# Notebook: a minibinder against an Xre/MbcA/ParS toxin-binding domain

The target was an antitoxin Xre/MbcA/ParS toxin-binding domain-containing protein from unclassified *Salinisphaera*. Antitoxins of this kind neutralize a partner toxin. The sequence used may be one domain of the protein.

Target sequence: METEARIEDVVELLGLEGGKQQGYSRLWLAHQIAEGLPITAVDRVASIVFEEQKHLFGMIVSDATMKRRRKDKKPLSPENSERVERVARVWTVARDVFGGDDKSRRFMFKPHMLLDGKVPMEVAALNDVGADAVESLLGRLKYGSAA

The binder was an 82-residue helical minibinder.

Starting binder sequence: DDELLERFEERLKNVLTPEQFKSYLEIKDKFKSGKGLSDEEKKRIADEIEKIYEESGNENGKEAVELFVFGVWLLDDEYSSQ

Here is the predicted structure of the unmutated complex.
Amino acid sequence: METEARIEDVVELLGLEGGKQQGYSRLWLAHQIAEGLPITAVDRVASIVFEEQKHLFGMIVSDATMKRRRKDKKPLSPENSERVERVARVWTVARDVFGGDDKSRRFMFKPHMLLDGKVPMEVAALNDVGADAVESLLGRLKYGSAA
Amino acid sequence: DDELLERFEERLKNVLTPEQFKSYLEIKDKFKSGKGLSDEEKKRIADEIEKIYEESGNENGKEAVELFVFGVWLLDDEYSSQ
């Protein structure tokens, strides 16, 4: 049972050039993250995932960090790029489950009993284990626990 | 949207007992009334979650509770957010 984000959707959400020519390779994406995601990928995630709640993007990458990277015209660090990719990945799973942006945002940005009253987006942004927990919950809700 | 809820309800029907699924449908009717959830209804939902967990009595009890809780979330999102 497929329970994971489609790499094509993640790459397209991030707006990364060259992904199609590379066949949407996970190895290629791993290298992009290691080199650092461009600021344009961050802008796309903030706009598409957060929309009117863009002020909350600081939970992913601080405003100070973003201001500095824009000024220096540098990509994000690998560590911050991993955080942005986690957000993009979990979002694409939510979109697959809910079929629309509005319901996906309502799930991702409000406290949820199945995550001990925590906000799914905050859990996903915490670290890889948190992102996996949210992805697994979404997968179980759409496809069930039996595999 | 209606397709998501319908597919989810089919799964819920397959995981819950007929009596538990009847309870879900009664809760659904309360959401459809558009009045929001009273304290009495919230208590009923909490009681039903506990009952589902106890009645399952095995490894499937966690799944039944999870699906029931998510089902209530879907109903709330569908009918109470308007």

The target site combined a greasy patch with a strongly basic rim. F98, F107, L138 and L141 lay in helices, with M113 and L114 on a neighboring loop. Around them were K103, R106 and R140 in helices and K110 in a loop. The starting binder met this surface with helices 1 and 4. From helix 1, L4 packed against F98 and the R11 side chain hydrogen-bonded to the backbone of R140, L141 and K142. From helix 4, V69, F70 and W73 covered nonpolar surface, while E66 paired with R140 and D77 with K103 and R106.

No binding was measured in a laboratory: the structures and the outcomes below all come from computation. Each design was compared with the working design, meaning the best one so far.

## 1. F8L

F8 sat on binder helix 1 and made only a marginal contact with target L141. The mutation exchanged an aromatic side chain for a smaller aliphatic one.

The design ranked higher than the start, so L8 entered the working design. L8 itself had no lasting target contact. Elsewhere, binder I49 gained packing on M113, while R11 lost its hydrogen bond to the K142 backbone. These small shifts do not clearly explain the gain.

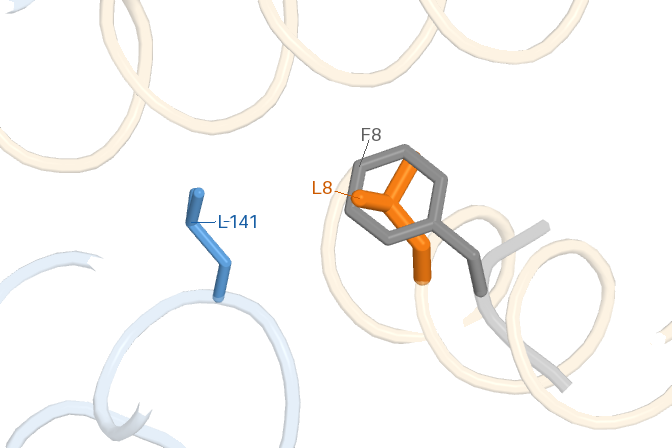
Close-up of F8L beside target L141, with the old side chain in gray, the new one in orange and the target residue in blue. Each close-up shows one of several predicted models, with close polar atoms joined by dashes; the discussion ignores those that don't recur across predictions.

## 2. D1L + L8A + F70I

D1, in the loop at the binder's start, and L8 on helix 1 had no steady target contacts. F70, on helix 4, packed against F98, F107 and L141. All three mutations left nonpolar side chains, but A8 was smaller than leucine and I70 lacked an aromatic ring.

The design ranked far lower, and the working design kept D1, L8 and F70. The model could not place this variant reliably, so no new contacts can be read. Loss of the ring at 70 may have weakened the fit to F98 and F107, though the three mutations cannot be separated.

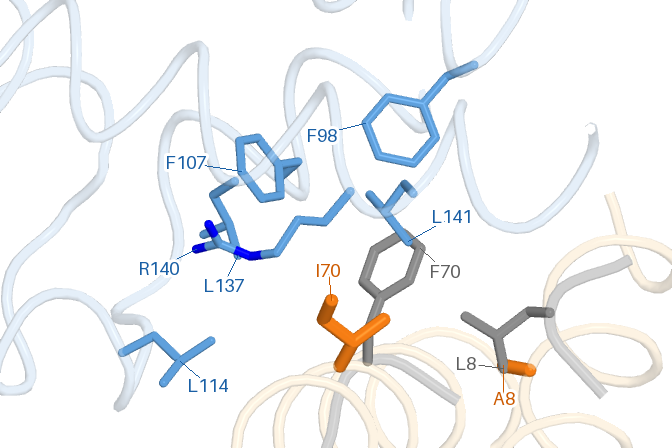
Close-up of F70I and L8A with target residues F98, F107, L114, L137, R140 and L141.

## 3. E63R

E63 lay on helix 4 without a steady target contact. The mutation reversed its charge from negative to positive.

The modelled interface deteriorated, and E63 stayed. R63 did find packing against target A146, and neighboring E66 added contact with L137, so contact was gained rather than lost. A likely reason for the lower rank is electrostatic: another positive charge suits a surface rich in lysine and arginine poorly.

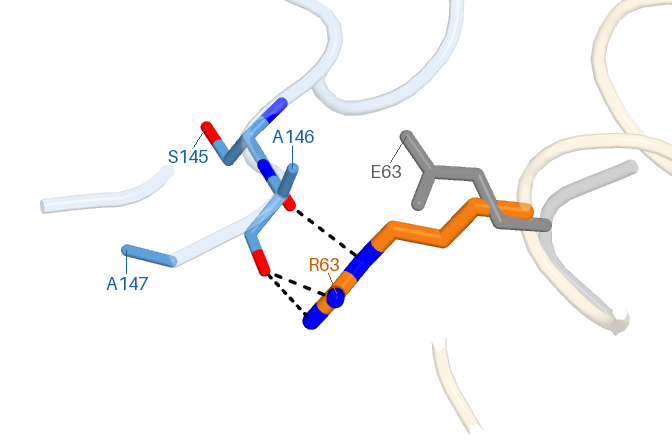
Close-up of E63R with target residues S145, A146 and A147.

## 4. D1Y + I49F + F70W

D1 still touched nothing steadily, I49 on helix 3 packed on M113, and F70 packed on F98, F107 and L141. Each mutation introduced a large aromatic side chain.

This design ranked lower, leaving the working design unchanged. W70 kept all of F70's contacts and added H112, L114 and L137, while Y1 reached F98 and K103. Against that, F49 lost M113 and W73 lost its packing on R106. The loss at 49 may have offset the broader contact at 70, but the combination does not isolate either effect.

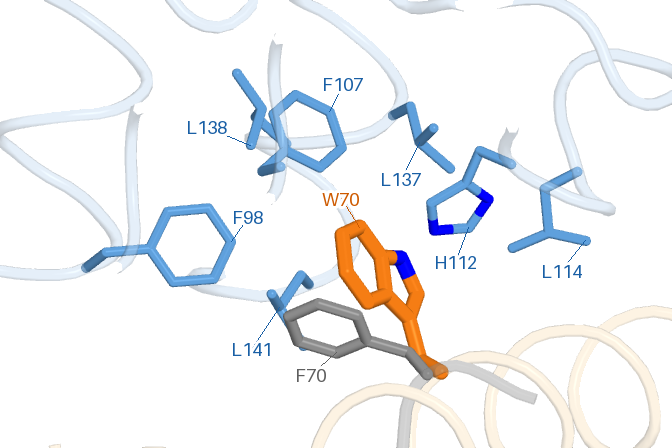
Close-up of F70W with target residues F98, F107, H112, L114, L137, L138 and L141.

## 5. D1V + R7W + F70V

The loop residue D1 lacked a steady contact, and R7 on helix 1 only grazed K142. F70 again supplied the packing on F98, F107 and L141. V70 would be nonpolar but much smaller, while W7 would replace a charge with a bulky ring.

The rank fell far below that of the working design, which was retained. The predicted placement was too uncertain to assign contacts to the new residues. Valine's small size may have left the aromatic patch underfilled; the effects of V1 and W7 remain unresolved.

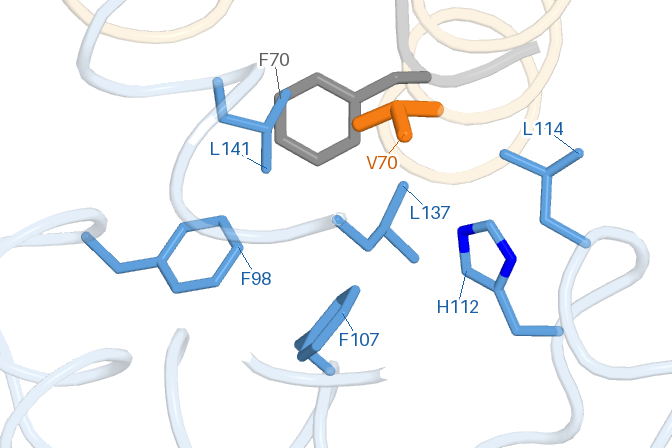
Close-up of F70V with target residues F98, F107, H112, L114, L137 and L141.

## 6. N58G + K62P + F70L

N58, in a loop, and K62, on helix 4, had no steady target contacts. F70 packed on F98, F107 and L141, and leucine would keep that position nonpolar without the ring.

The design ranked far lower and was not carried forward. L70 held L141 and gained L114, L137 and R140, but lost both F98 and F107. W73 also let go of R106, although L74 gained L141 and E66 gained packing on R140. Leucine's inability to replace the aromatic contacts is a plausible contributor, but proline within helix 4 could also have done harm.

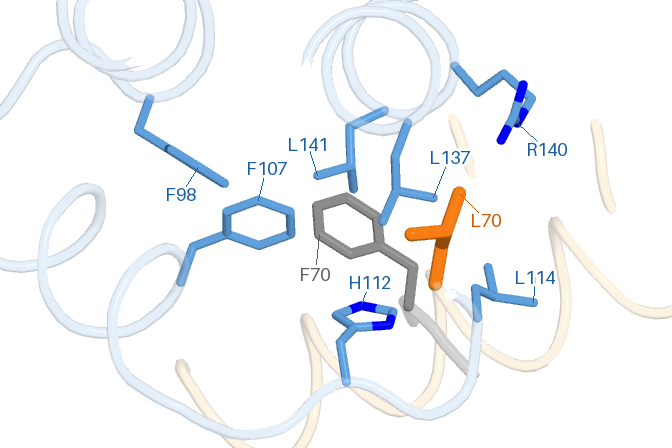
Close-up of F70L with target residues F98, F107, H112, L114, L137, R140 and L141.

## 7. D77E

D77, on helix 4, formed salt bridges with K103 and R106 and packed on R106. Glutamate kept the negative charge on a longer side chain.

The design ranked lower, so D77 remained. E77 still packed on and paired with R106, but its salt bridge with K103 was gone. As the only mutation here, it suggests that side-chain length matters at 77 as well as charge.

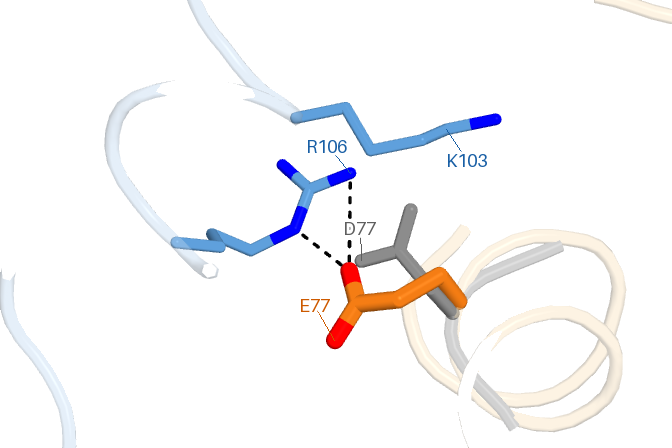
Close-up of D77E with target residues K103 and R106.

## 8. F70W + G71L + E78K

F70 packed on F98, F107 and L141. Its neighbor G71 had no steady target contact, and E78, further along helix 4, paired with K103. The mutations enlarged two side chains and reversed one charge.

The modelled interface deteriorated, and the working design stood. W70 again extended its packing to H112, L114 and L137, and both L4 and L8 gained L141. L71 touched nothing steadily, and K78 lost the pairing with K103. Putting a positive charge near K103 may have contributed, but the wider packing shows that contacts alone do not settle the result.

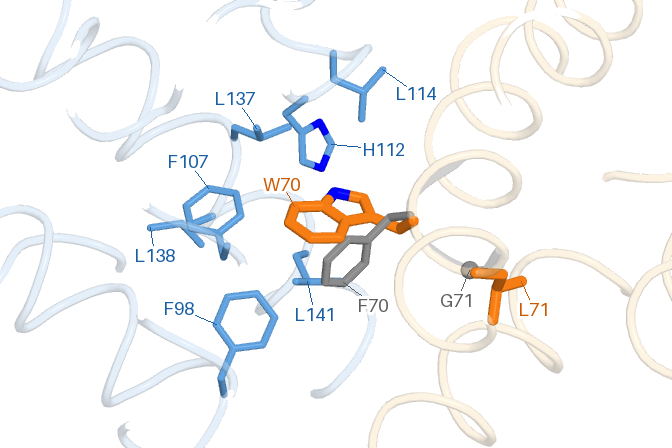
Close-up of F70W and G71L with target residues F98, F107, H112, L114, L137, L138 and L141.

## 9. D39S + V69S + E78Y

D39, on helix 3, had no steady contact. On helix 4, V69 packed on M113 and L114, and E78 paired with K103. The mutations made 69 polar and removed the charges at 39 and 78.

The design ranked far lower, and none of the three was kept. S69 retained L114 but lost M113, while Y78 made no steady contact. W73 gained a hydrogen bond to H112. A small polar serine probably suited the nonpolar M113–L114 surface less well, although the other mutations may share the penalty.

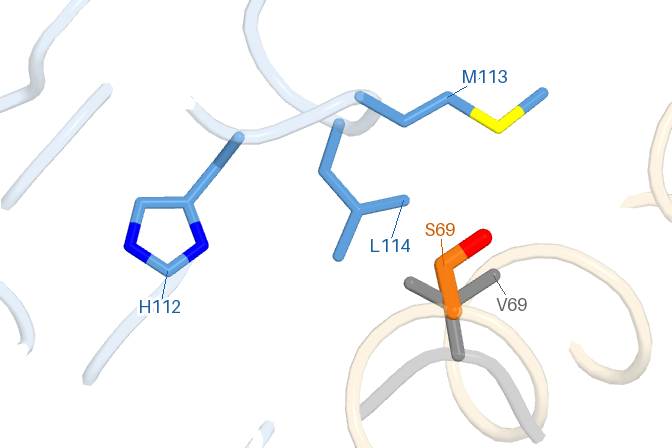
Close-up of V69S with target residues H112, M113 and L114.

## 10. D1S + E66W + F70W

D1 had no steady contact. E66 packed on L114 and formed a salt bridge with R140; F70 packed on F98, F107 and L141. The two helix 4 mutations placed a pair of tryptophans against the target.

This design ranked higher and became the working design, with S1, W66 and W70 joining L8. W66 covered L114, L137, R140 and L141, while W70 covered F98, F107, H112, L114, L137 and L141. E63 took up a salt bridge with R140, L4 gained L141, and W73 exchanged R106 for K110. Broader aromatic packing may explain the gain, but the trial does not divide credit among the mutations.

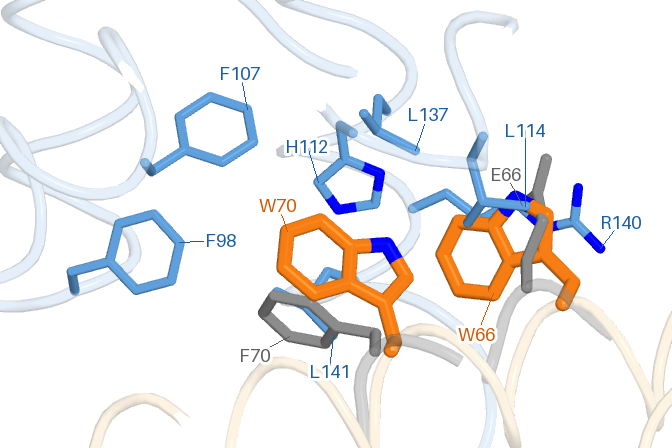
Close-up of F70W and E66W with target residues F98, F107, H112, L114, L137, R140 and L141.

## 11. R11N + W70F + D77E

In the new working design, the R11 side chain hydrogen-bonded to the backbone of R140 and L141 and packed on G144 and S145, despite lying near the like-charged R140. W70 spanned the greasy patch from F98 to L141, and D77 paired with K103 and R106. The mutations shortened and neutralized 11, shrank the ring at 70 and lengthened the acid at 77.

The rank dropped far down, and R11, W70 and D77 were retained. No dependable pose emerged, leaving the new contacts unknown. Weakening three contact positions together is a reasonable explanation, without showing which mattered most.

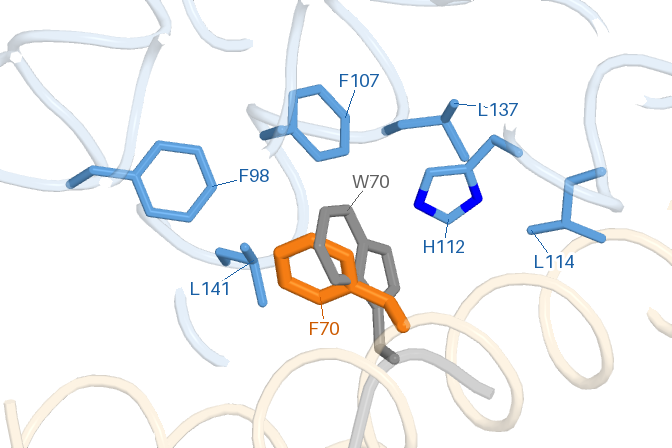
Close-up of W70F with target residues F98, F107, H112, L114, L137 and L141.

## 12. W70N + W73T + D77W

W70 packed on F98, F107, H112, L114, L137 and L141. W73 covered F98, K103, F107, K110 and H112, and D77 paired with K103 and R106. The mutations put polar residues at the two aromatic positions and an uncharged ring at the acidic one.

The design ranked far lower and left the working design untouched. Its placement was not reliable enough to describe replacement contacts. The likely problem was a mismatch of chemistry: small polar groups facing nonpolar surface, and no negative charge at 77 to face the basic pair.

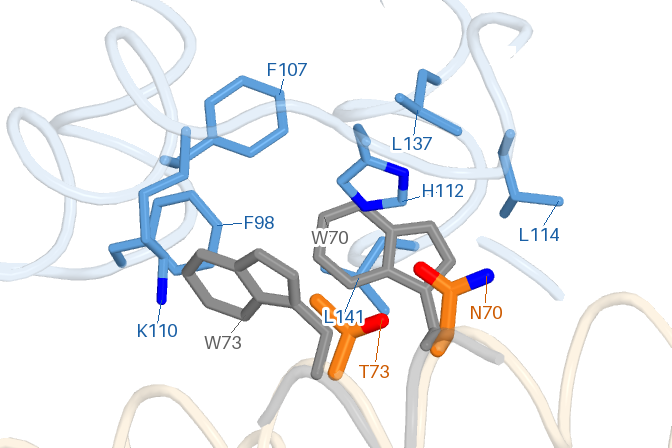
W70N and W73T laid onto the earlier design's pose, with target residues F98, F107, K110, H112, L114, L137 and L141.

## 13. L4M + R11Y + D76E

L4 packed on F98 and L141 from helix 1. R11, on the same helix, hydrogen-bonded to the backbone of R140 and L141, and D76 on helix 4 paired with K110. Methionine and glutamate preserved general character at 4 and 76, whereas tyrosine removed the charge at 11.

The design ranked far lower, so all three original residues stayed. The model gave no trustworthy arrangement for the new side chains. Losing arginine's hydrogen bonds to the target backbone may have been costly, but L4M and D76E were not tested separately.

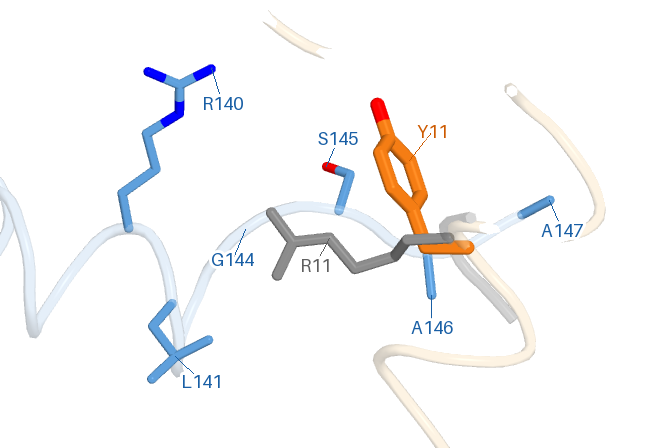
R11Y laid onto the earlier design's pose, with target residues R140, L141, G144, S145, A146 and A147.

## 14. E54A + W66E + V69D

E54, on helix 3, had no steady target contact. W66 packed on L114, L137, R140 and L141, and V69 on M113 and L114. The helix 4 mutations replaced both nonpolar side chains with acids.

The modelled interface deteriorated, and W66 and V69 remained. E66 recovered a salt bridge with R140 and kept L114, but gave up L137 and L141. D69 still touched M113 and L114. E63 lost its pairing with R140, W73 lost K110, and R11 lost G144. A charged residue against M113 and L114 is a plausible weakness, though not an isolated one.

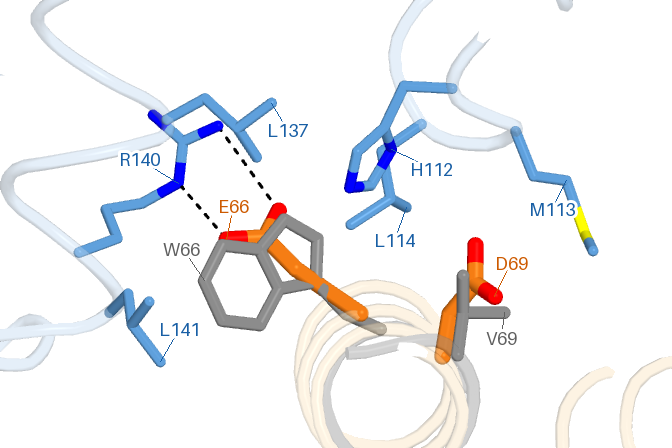
Close-up of W66E and V69D with target residues H112, M113, L114, L137, R140 and L141.

## 15. N58G + W66E + S81N

N58 had no steady target contact, W66 packed on L114, L137, R140 and L141, and S81, in the loop at the binder's end, only brushed R106. The mutations returned an acid to 66 and enlarged the polar side chain at 81.

The design ranked higher, so G58, E66 and N81 entered the working design. E66 packed on L114 and R140 and formed a salt bridge with R140; N81 packed on R106. Several contacts disappeared: E63 with R140, and both W73 and D76 with K110. Opposite charges at E66 and R140 may have helped, but the gain belongs to the combination.

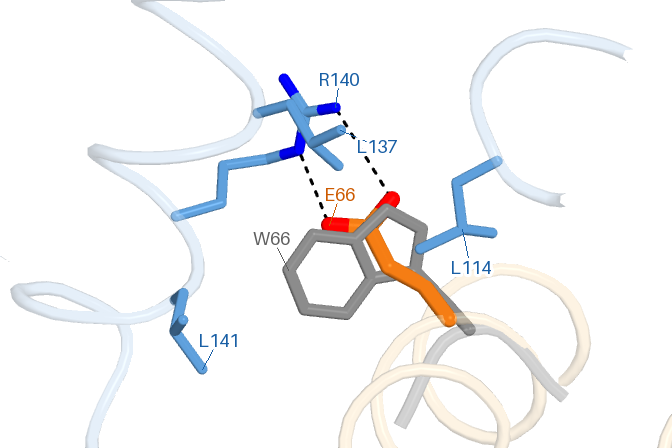
Close-up of W66E with target residues L114, L137, R140 and L141.

## 16. S23D + E26K + E78K

S23 and E26, on helix 2, had no steady target contacts, and E78 on helix 4 made only slight contact with K103. The mutations added one negative charge and reversed two others.

The design ranked about level with the working design, which was kept. None of the new side chains held a steady target contact, and D77 lost its packing on R106. The near-neutral result fits the small part these three positions played at the interface.

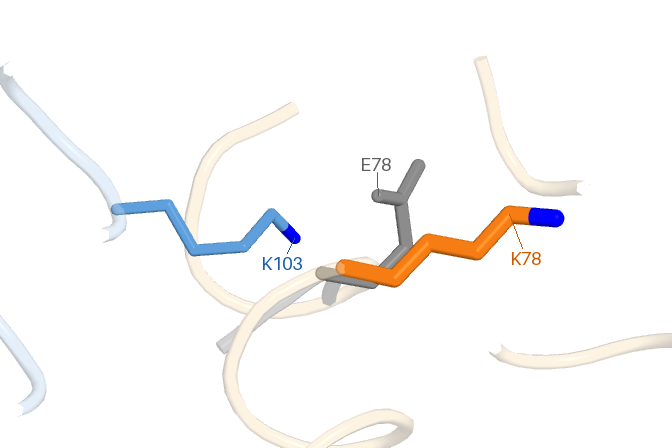
Close-up of E78K with target residue K103.

## The resulting complex

The best design overall was the working design from entry 15. Relative to the start it carried D1S + F8L + N58G + F70W + S81N, with E66 back to its original identity. It ranked far higher than the starting design, and its modelled interface was confident.

Final binder sequence: SDELLERLEERLKNVLTPEQFKSYLEIKDKFKSGKGLSDEEKKRIADEIEKIYEESGGENGKEAVELFVWGVWLLDDEYSNQ

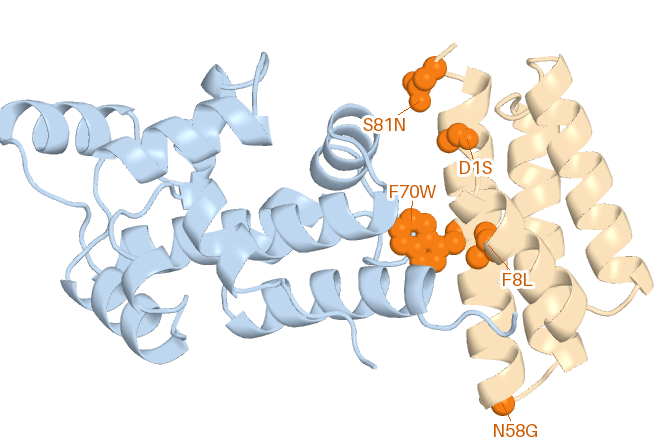
The whole final complex, with the target in pale blue, the binder in pale orange and the side chains that differ from the start shown as orange spheres.

## What this target wants from a binder

The predictions favor a nonpolar core with charged contacts around it. Position 70 is central and calls for a large aromatic side chain. Tryptophan reached more of the patch than phenylalanine, yet F70W appeared in both lower- and higher-ranking combinations, so its benefit depends on context. Isoleucine, valine, leucine and asparagine appeared there only in designs that ranked far lower. W73 and L4 complete the packing around F98, but their replacements were tested only in combinations.

Position 69 should probably stay nonpolar against M113 and L114; both its serine and aspartate variants ranked lower, always alongside other mutations. Position 66 accepted either tryptophan or glutamate in improving designs, and the best one used glutamate to pair with R140.

At the basic rim, aspartate at 77 is the clearest preference, since the single change to glutamate lost K103 and ranked lower. R11 is worth keeping for its hydrogen bonds to the target backbone, though neither replacement was tested alone. Extra positive charge at 63 is best avoided. Position 78 looks more forgiving: lysine there was tolerated in the last combination. Contact counts alone are a poor guide, because some designs gained packing and still ranked lower.